Researcher: The surface our minibinder covers is a largely helical, hydrophobic face of a LysR family transcriptional regulator from Pseudomonadota.

The target is: MNKEMELLRIFRVAAESSSFRDAAVRLGTSPQGVTRAIQQLEQHYGEVLFHRSTRQVRITAFGEGLLDQVRPALERFEDLWRTPSSDRKRVPSTVSTG

The starting binder is: HRRRRRRLFSQVTFLIIEEFFQAFRKERGRRRRRIVRVAIDIFNEEIEAAGEPGPPVAAIEFDEDMDEDELERIMRRLRRIARARAA

Predicted complex (target, then binder):
């Protein structure tokens, strides 16, 4: 997994958590690690993802747009690995050992 | 700038497709086909959301009977188009 994709994964968890501390617990990392990942993404995109000037963490309009794109894609990607390959599907026309 | 934000979102889509492509190269069997199906869905959804008439990329259809060569060609094509849109 490339680094930028890893940062986007952290971003999604942060956006879906009540705080960066809560996100850090879910990710198995430190709150400083979450903050650093968000800052790296913001620097890379040149856009702010969360408002932090008021000691509250709130997602920005740009952050919401990024989340809308990233969340469904990451969920689908992760679901590929959580769902074991199953051969219990109804056998389509192709099981024959031609 | 709205055009700039579209470019950034296309870059995110390319990163996601690239991750799917790397997974596709490592996987076999049914997960390999699921990777292709999901990558097609993500690509088609990004094209539709962008709303621009871009290059005439017809919606890419997944067929359950595709052989391995077709799956590879589709994944390479998705990667190429996503990269071009992110440039």
């Amino acid at each position: 997994m490339n680094k930028e994709m890893e940062l986007l994964r952290i971003f999604r968890v942060a956006a879906e958590s009540s705080s960066f501390r809560d996100a850090a617990v879910r990710l198995g990392t430190s709150p400083q690690g979450v903050t650093r990942a968000i800052q790296q993404l913001e620097q890379h995109y040149g856009e702010v993802l969360f408002h932090r000037s008021t000691r509250q963490v709130r997602i920005t309009a740009f952050g919401e747009g990024l989340l809308d794109q990233v969340r469904p894609a990451l969920e689908r990607f992760e679901d590929l690995w959580r769902t074991p390959s199953s051969d219990r599907k109804r056998v389509p026309s192709t099981v024959s050992t031609g | 700038h709205r055009r700039r934000r579209r470019r950034l979102f296309s870059q995110v889509t390319f990163l996601i497709i690239e991750e799917f492509f790397q997974a596709f190269r490592k996987e076999r069997g049914r997960r390999r086909r699921r990777i292709v199906r999901v990558a097609i869905d993500i690509f088609n959804e990004e094209i539709e959301a962008a709303g621009e008439p871009g290059p005439p990329v017809a919606a890419i259809e997944f067929d359950e009977d595709m052989d391995e060569d077709e799956l590879e060609r589709i994944m390479r094509r998705l990667r190429r188009i996503a990269r071009a849109r992110a440039a």

Modeller: The structures are computed, and so is every verdict on whether a swap helps, harms or maintains binding. Each trial is compared with the parent, the best design so far.

Researcher: Trial 1 makes F9L, I40L, E46D and L71E. Of these binder residues, only Phe9 in helix 1 touches the target, at Phe62, Gly65, Leu66 and Gln69.

Modeller: It is a comparable predicted binder, so the parent stays. Leu9 loses the ring's packing but keeps a backbone hydrogen bond to target Gln69. A new bond from Asp46 to Gln69 may compensate.

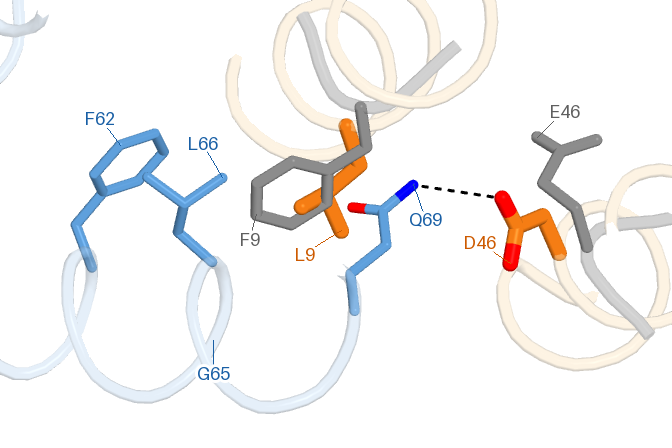
F9L and E46D near target Phe62 and Gln69, with old side chains gray, new ones orange and target residues blue. In every panel, a dashed line is a polar contact in that particular model; some don't hold up in repeat predictions, and the text doesn't count them.

Researcher: What about R4L, F9Y, I42M and E46D? Arg4 grazes target Tyr45, Ile42 in helix 2 meets Ala73 and Arg76, and Glu46 is free.

Modeller: That is a far poorer predicted binder. Tyr9 packs only on target Gln69, and Met42 only on Arg76. Both may fit these close-packed sites badly.

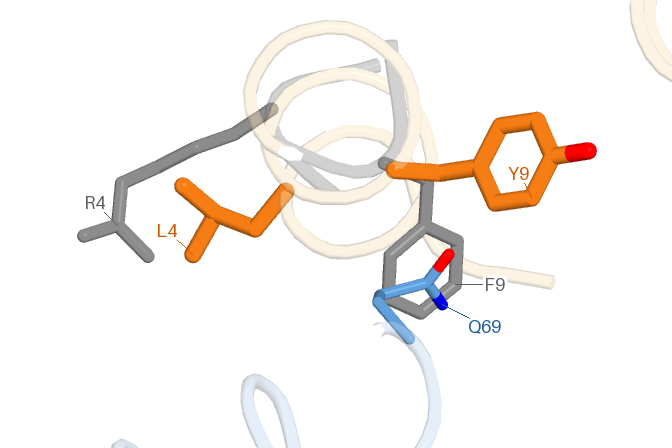
F9Y and R4L with target Gln69, the old binder laid onto the new pose.

Researcher: Next come E27A, R30E and R31L. Loop residue Glu27 and Arg31 touch target Trp81, Arg31 also bonds to Leu80's backbone, and Arg30 is free.

Modeller: Predicted binding is about level, and the parent stands. Ala27 loses contact, while Leu31 packs on target Leu80 and Trp81, perhaps substituting for the lost bond.

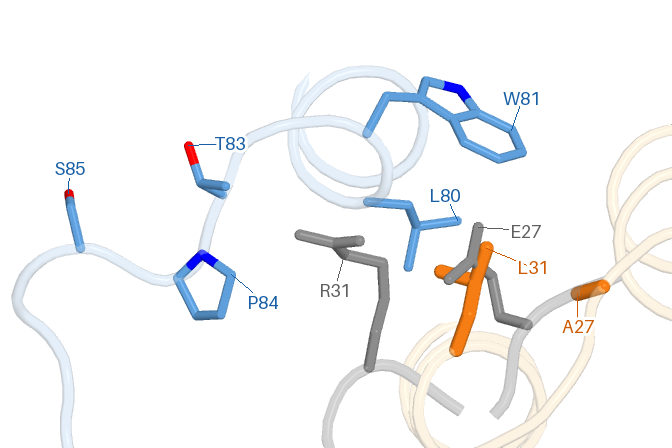
R31L and E27A near target Leu80 and Trp81.

Researcher: And R5G, F9L and E46L? Arg5 forms a salt bridge with target Glu47 and, like Phe9, lies on Phe62.

Modeller: This is a poorer predicted binder. Gly5 hardly reaches target Phe62, and Leu9 and Leu46 pack only on Gln69. Uncovering Phe62 may cost, as may glycine's flexibility.

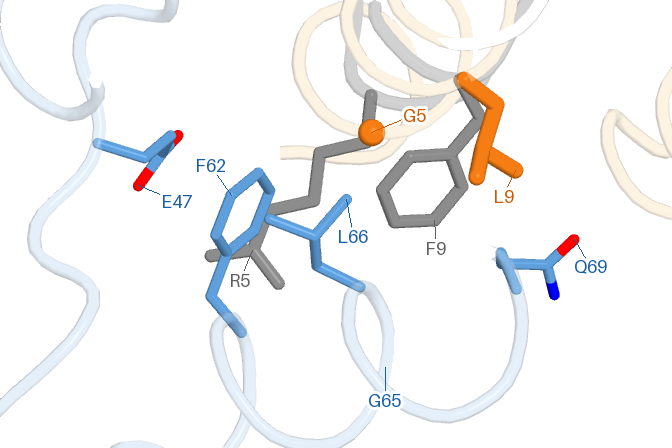
F9L and R5G near target Glu47, Phe62 and Gln69.

Researcher: Trial 5 combines L15V, R31M and D41Q. Leu15 rests on target Glu4, Arg31 on Trp81, and Asp41 brushes Arg76.

Modeller: It is a better predicted binder and becomes the parent. Val15 adds target Met5, and Met31 covers Leu80 and Trp81, while Gln41 still just brushes Arg76. Extra hydrophobic contact plausibly helps, though no swap is isolated.

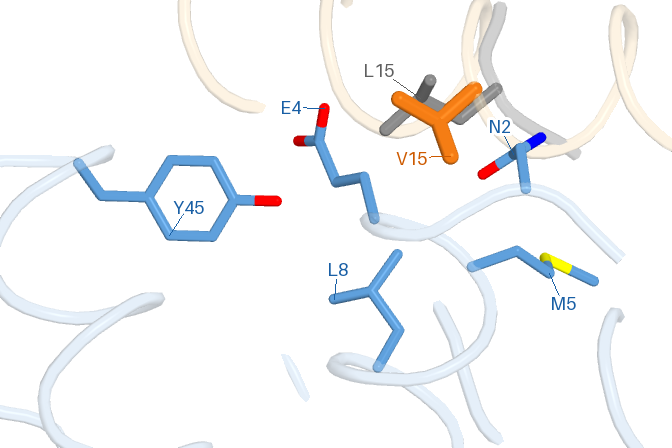
L15V beside target Glu4 and Met5.

Researcher: Now I42V and A59P. Ile42 sits on target Ala73 and Arg76, and Ala59 is in a loop without target contact.

Modeller: The pair makes a better predicted binder and is carried forward. Val42 keeps both partners, and Gln41 now hydrogen-bonds to target Arg76. Valine may leave more room, or proline may stiffen the loop.

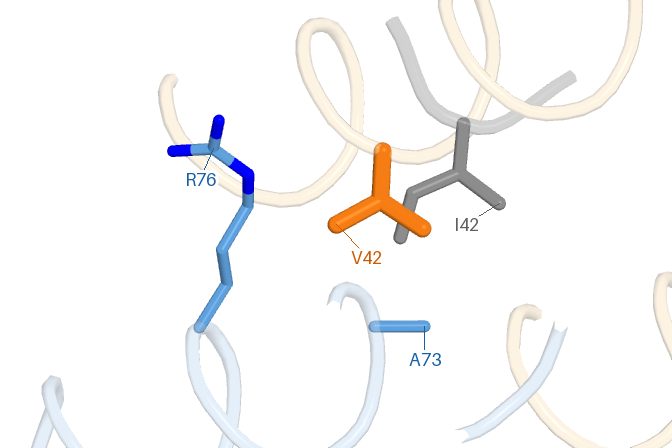
I42V beside target Ala73 and Arg76.

Researcher: What of R4V, V15K, I16F and V42D? Arg4 now engages target Glu47 and Tyr45's backbone, Val15 touches Glu4 and Met5, and Ile16 and Val42 meet Ala73.

Modeller: A much poorer predicted binder results, with no trustworthy placement on the target. New contacts cannot be read, but charges and a bulky ring at packing sites are plausible culprits.

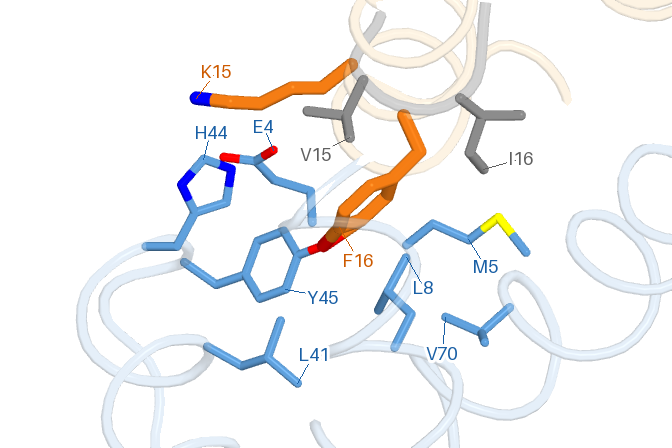
I16F and V15K with target Glu4, Met5, Leu8 and Val70.

Researcher: Trial 8 has F9L, F20Y, M31R and L71V. Phe9 retains its original contacts, Phe20 lies on target Phe77 and Leu80, Met31 on Trp81, and Leu71 is free.

Modeller: It is a poorer predicted binder. Leu9 keeps only target Gln69. Tyr20 bonds to the backbone of Ala73 and Phe77, and Arg31 to Leu80's, but those bonds may not repay burying polar groups and losing packing.

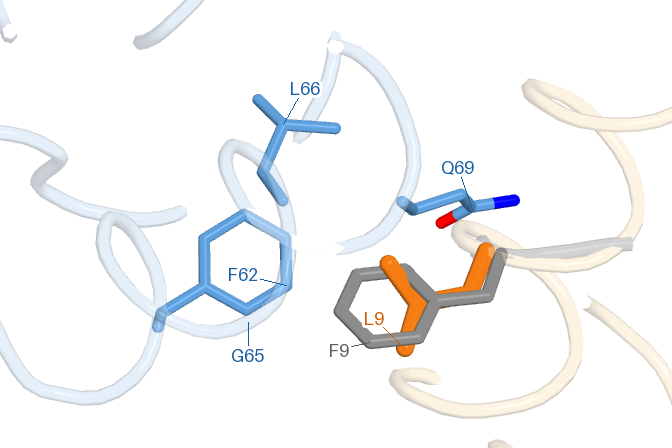
F9L near target Phe62, Gly65, Leu66 and Gln69.

Researcher: How do R5H, V12A, R28S and I74A fare? Arg5 now only skims the target around Phe62, Val12 packs on Tyr45, Leu66 and Gln69, and the others are free.

Modeller: They give a better predicted binder, the new parent. His5 bonds to target Glu47 and packs on Phe62. Ala12 touches only lightly, yet Val15 and Ile16 reach target Leu8, suggesting that a smaller residue lets helix 1 settle closer.

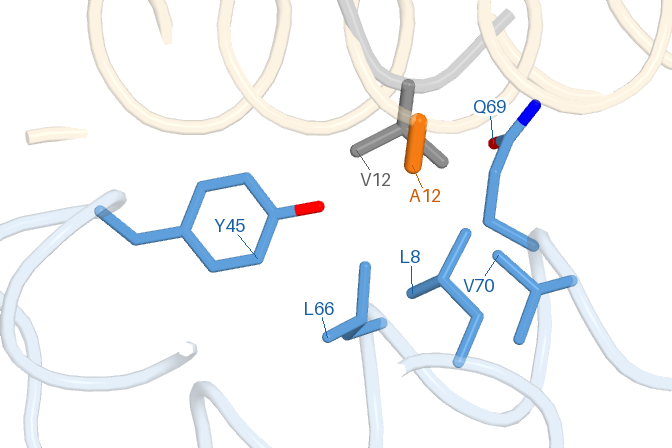
V12A near target Leu8, Tyr45, Leu66 and Val70.

Researcher: Then R4F, Q11Y, Q41W and E45S. Arg4 pairs with target Glu47, Gln11 grazes Tyr45, and Gln41 and Glu45 both hold Arg76.

Modeller: The result is a poorer predicted binder. Tyr11 finds target His44 and Trp41 packs on Pro72 and Arg76, but Phe4 and Ser45 lose contact. The added rings apparently cannot replace the salt bridges.

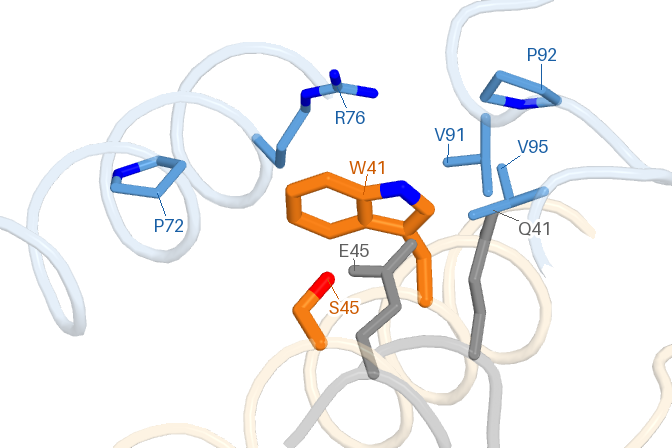
Q41W and E45S near target Pro72 and Arg76.

Researcher: Trial 11 brings F9L, T13I, V38A and E46S. Phe9 covers target Phe62, Gly65, Leu66 and Gln69. Thr13 bonds to Gln69, Glu46 grazes it, and Val38 meets Arg76 and Leu80.

Modeller: This is a better predicted binder, and all the swaps are kept. Leu9 holds the ring's whole patch here, so its fit seems to depend on its surroundings. Ile13 packs on target Gln69, and Ser46 makes a backbone hydrogen bond with it. Ala38 recedes, perhaps letting Phe20 reach Arg76.

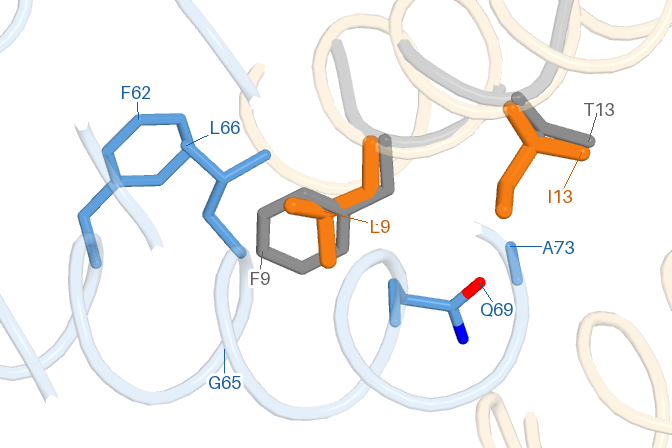
F9L and T13I near target Phe62, Leu66 and Gln69.

Researcher: And I16V with E27N? Ile16 now contacts target Met5, Leu8, Val70, Ala73 and Leu74, and Glu27 leans on Trp81.

Modeller: It is an equally good predicted binder, or nearly, and the parent remains. Val16 keeps target Met5 and Ala73, while Asn27 only brushes Trp81. A shorter hydrophobic residue evidently can serve.

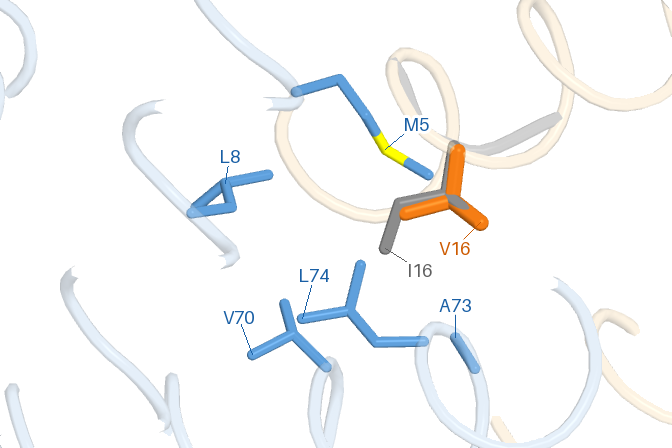
I16V among target Met5, Leu8, Val70, Ala73 and Leu74.

Researcher: Consider L8R, I16T, F20L and E27D. Binder Leu8 packs on target Tyr45 and Phe62, and Phe20 on Arg76, Phe77 and Leu80. Ile16 and Glu27 sit as before.

Modeller: Together they make a far poorer predicted binder. Arg8 gains a salt bridge with target Glu47, but Leu20 keeps only Phe77 and Asp27 loses Trp81. Thr16 touches what valine did while adding a hydroxyl. A thinner, more polar core may explain the drop.

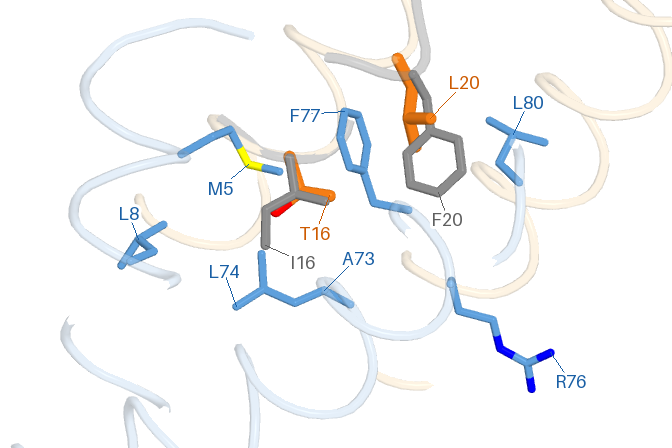
I16T and F20L near target Met5, Ala73, Phe77 and Leu80.

Researcher: Trial 14 is R4Y, R30K, R34Y and I35A. Arg4 holds target Glu47 and Tyr45, Arg30 is free, and Arg34 and Ile35 pack on Leu80, with Arg34 also bonding to its backbone.

Modeller: It is a much poorer predicted binder. Tyr4 loses contact, Tyr34 meets target Arg88 instead, and Ala35 scarcely reaches Leu80. Both ends of the interface probably loosen.

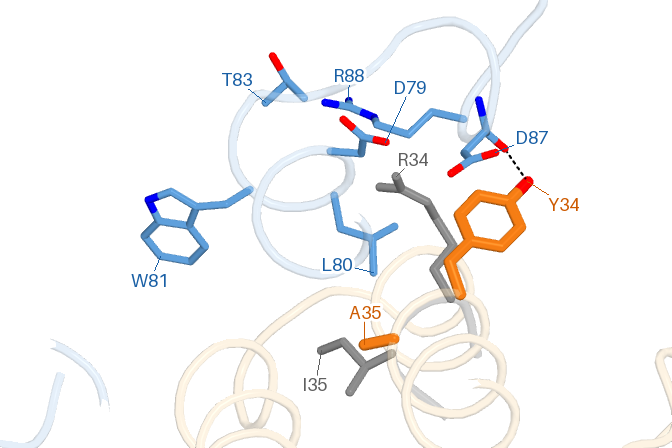
R34Y and I35A near target Leu80, Trp81 and Arg88.

Researcher: What about A12G, I35V and E45V? Ala12 lightly touches target Leu8, Tyr45, Leu66 and Val70, Ile35 meets Leu80, and Glu45 pairs with Arg76.

Modeller: That yields a poorer predicted binder. Gly12 keeps the faint contacts but may weaken the helix. Val35 pulls back from target Leu80, and Val45 cannot form the salt bridge.

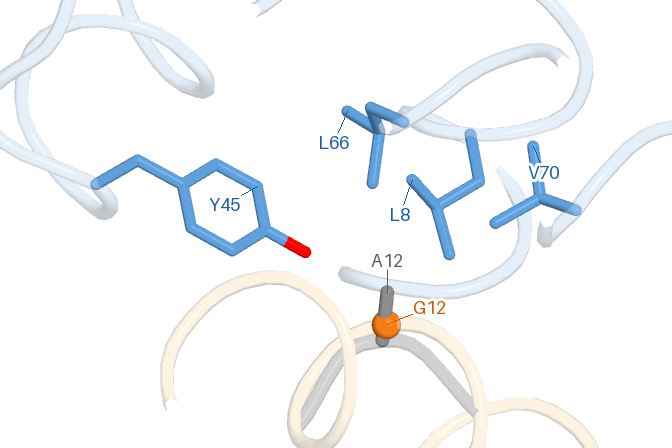
A12G near target Leu8, Tyr45, Leu66 and Val70.

Researcher: Next are E19D and F20W. Glu19 bonds to target Asn2's backbone and packs on Met5 and Phe77, while Phe20 spans Arg76, Phe77 and Leu80.

Modeller: This is a far poorer predicted binder. Asp19 keeps only target Met5, and Trp20 packs on Ala73 and Phe77, leaving Arg76 and Leu80. Aspartate may be too short, tryptophan too broad, or both.

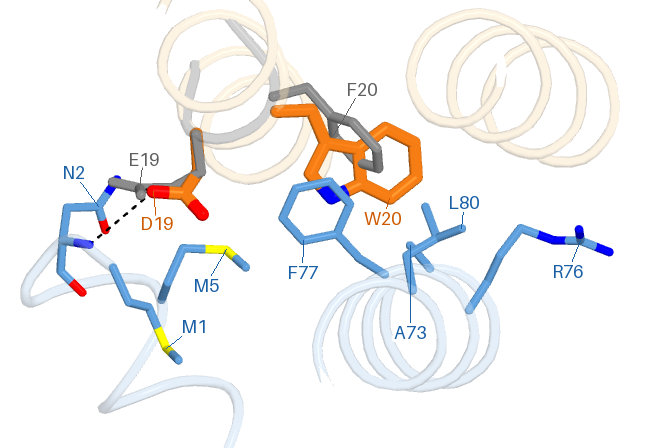
E19D and F20W near target Asn2, Met5, Phe77 and Leu80.

Researcher: And L8I, V15A and E45D? Binder Leu8 lies on target Tyr45 and Phe62, Val15 on Glu4, Met5 and Leu8, and Glu45 pairs with Arg76.

Modeller: It is a similar predicted binder, leaving the parent in place. Ile8 and Asp45 preserve their contacts. Ala15 packs only on target Glu4 but gains a backbone hydrogen bond with Asn2, which may offset the loss.

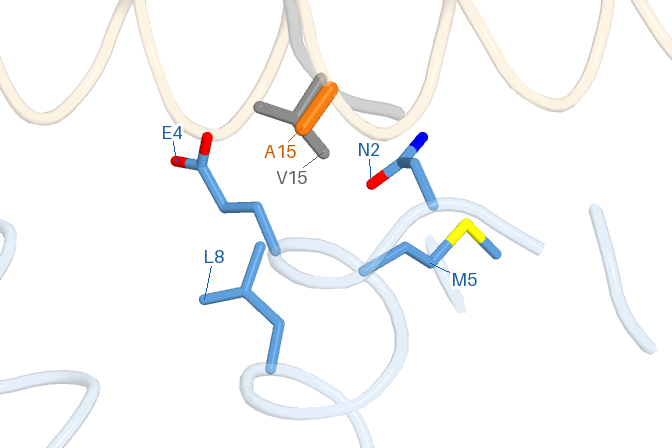
V15A beside target Asn2, Glu4, Met5 and Leu8.

Researcher: Which design is best overall?

Modeller: The one from trial 11, which also carries the swaps of trials 5, 6 and 9. It is a far better predicted binder than the start, with a confidently modelled interface.

Its sequence is: HRRRHRRLLSQAIFVIIEEFFQAFRKESGRMRRRIVRAAIQVFNESIEAAGEPGPPVAPIEFDEDMDEDELERAMRRLRRIARARAA

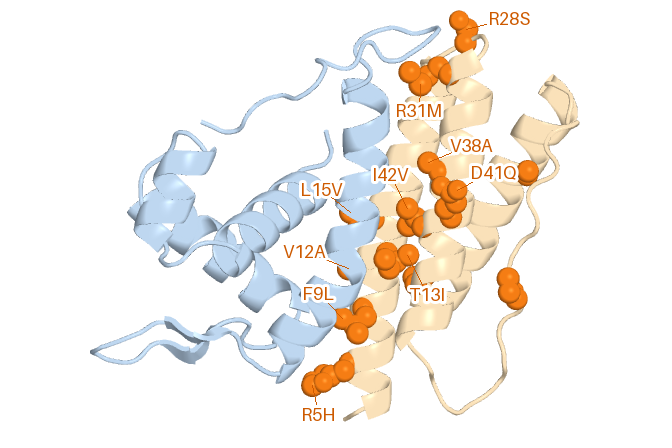
The final complex, target pale blue and binder pale orange, with side chains that differ from the start as orange spheres.

Researcher: So what does this target want from a binder?

Modeller: Swaps came in groups, so individual preferences are inferences. The predictions favor a hydrophobic stripe along helix 1: leucine or isoleucine at 8 and leucine at 9 over target Phe62, isoleucine at 13 on Gln69, isoleucine or valine at 16 by Met5 and Ala73, and phenylalanine at 20 on Phe77 and Leu80. Ile35 and Met31 extend the cover over target Leu80 and Trp81. Small residues suit positions 12, 15, 38 and 42.

At the rim, they favor Arg4 and His5 facing target Glu47, Glu19 reaching Asn2, Arg34 bonding to Leu80's backbone, and Gln41 with an acidic residue at 45 holding Arg76. They disfavor glycine in helix 1, polar or oversized side chains in the core, and trading the rim's charged residues for hydrophobic ones.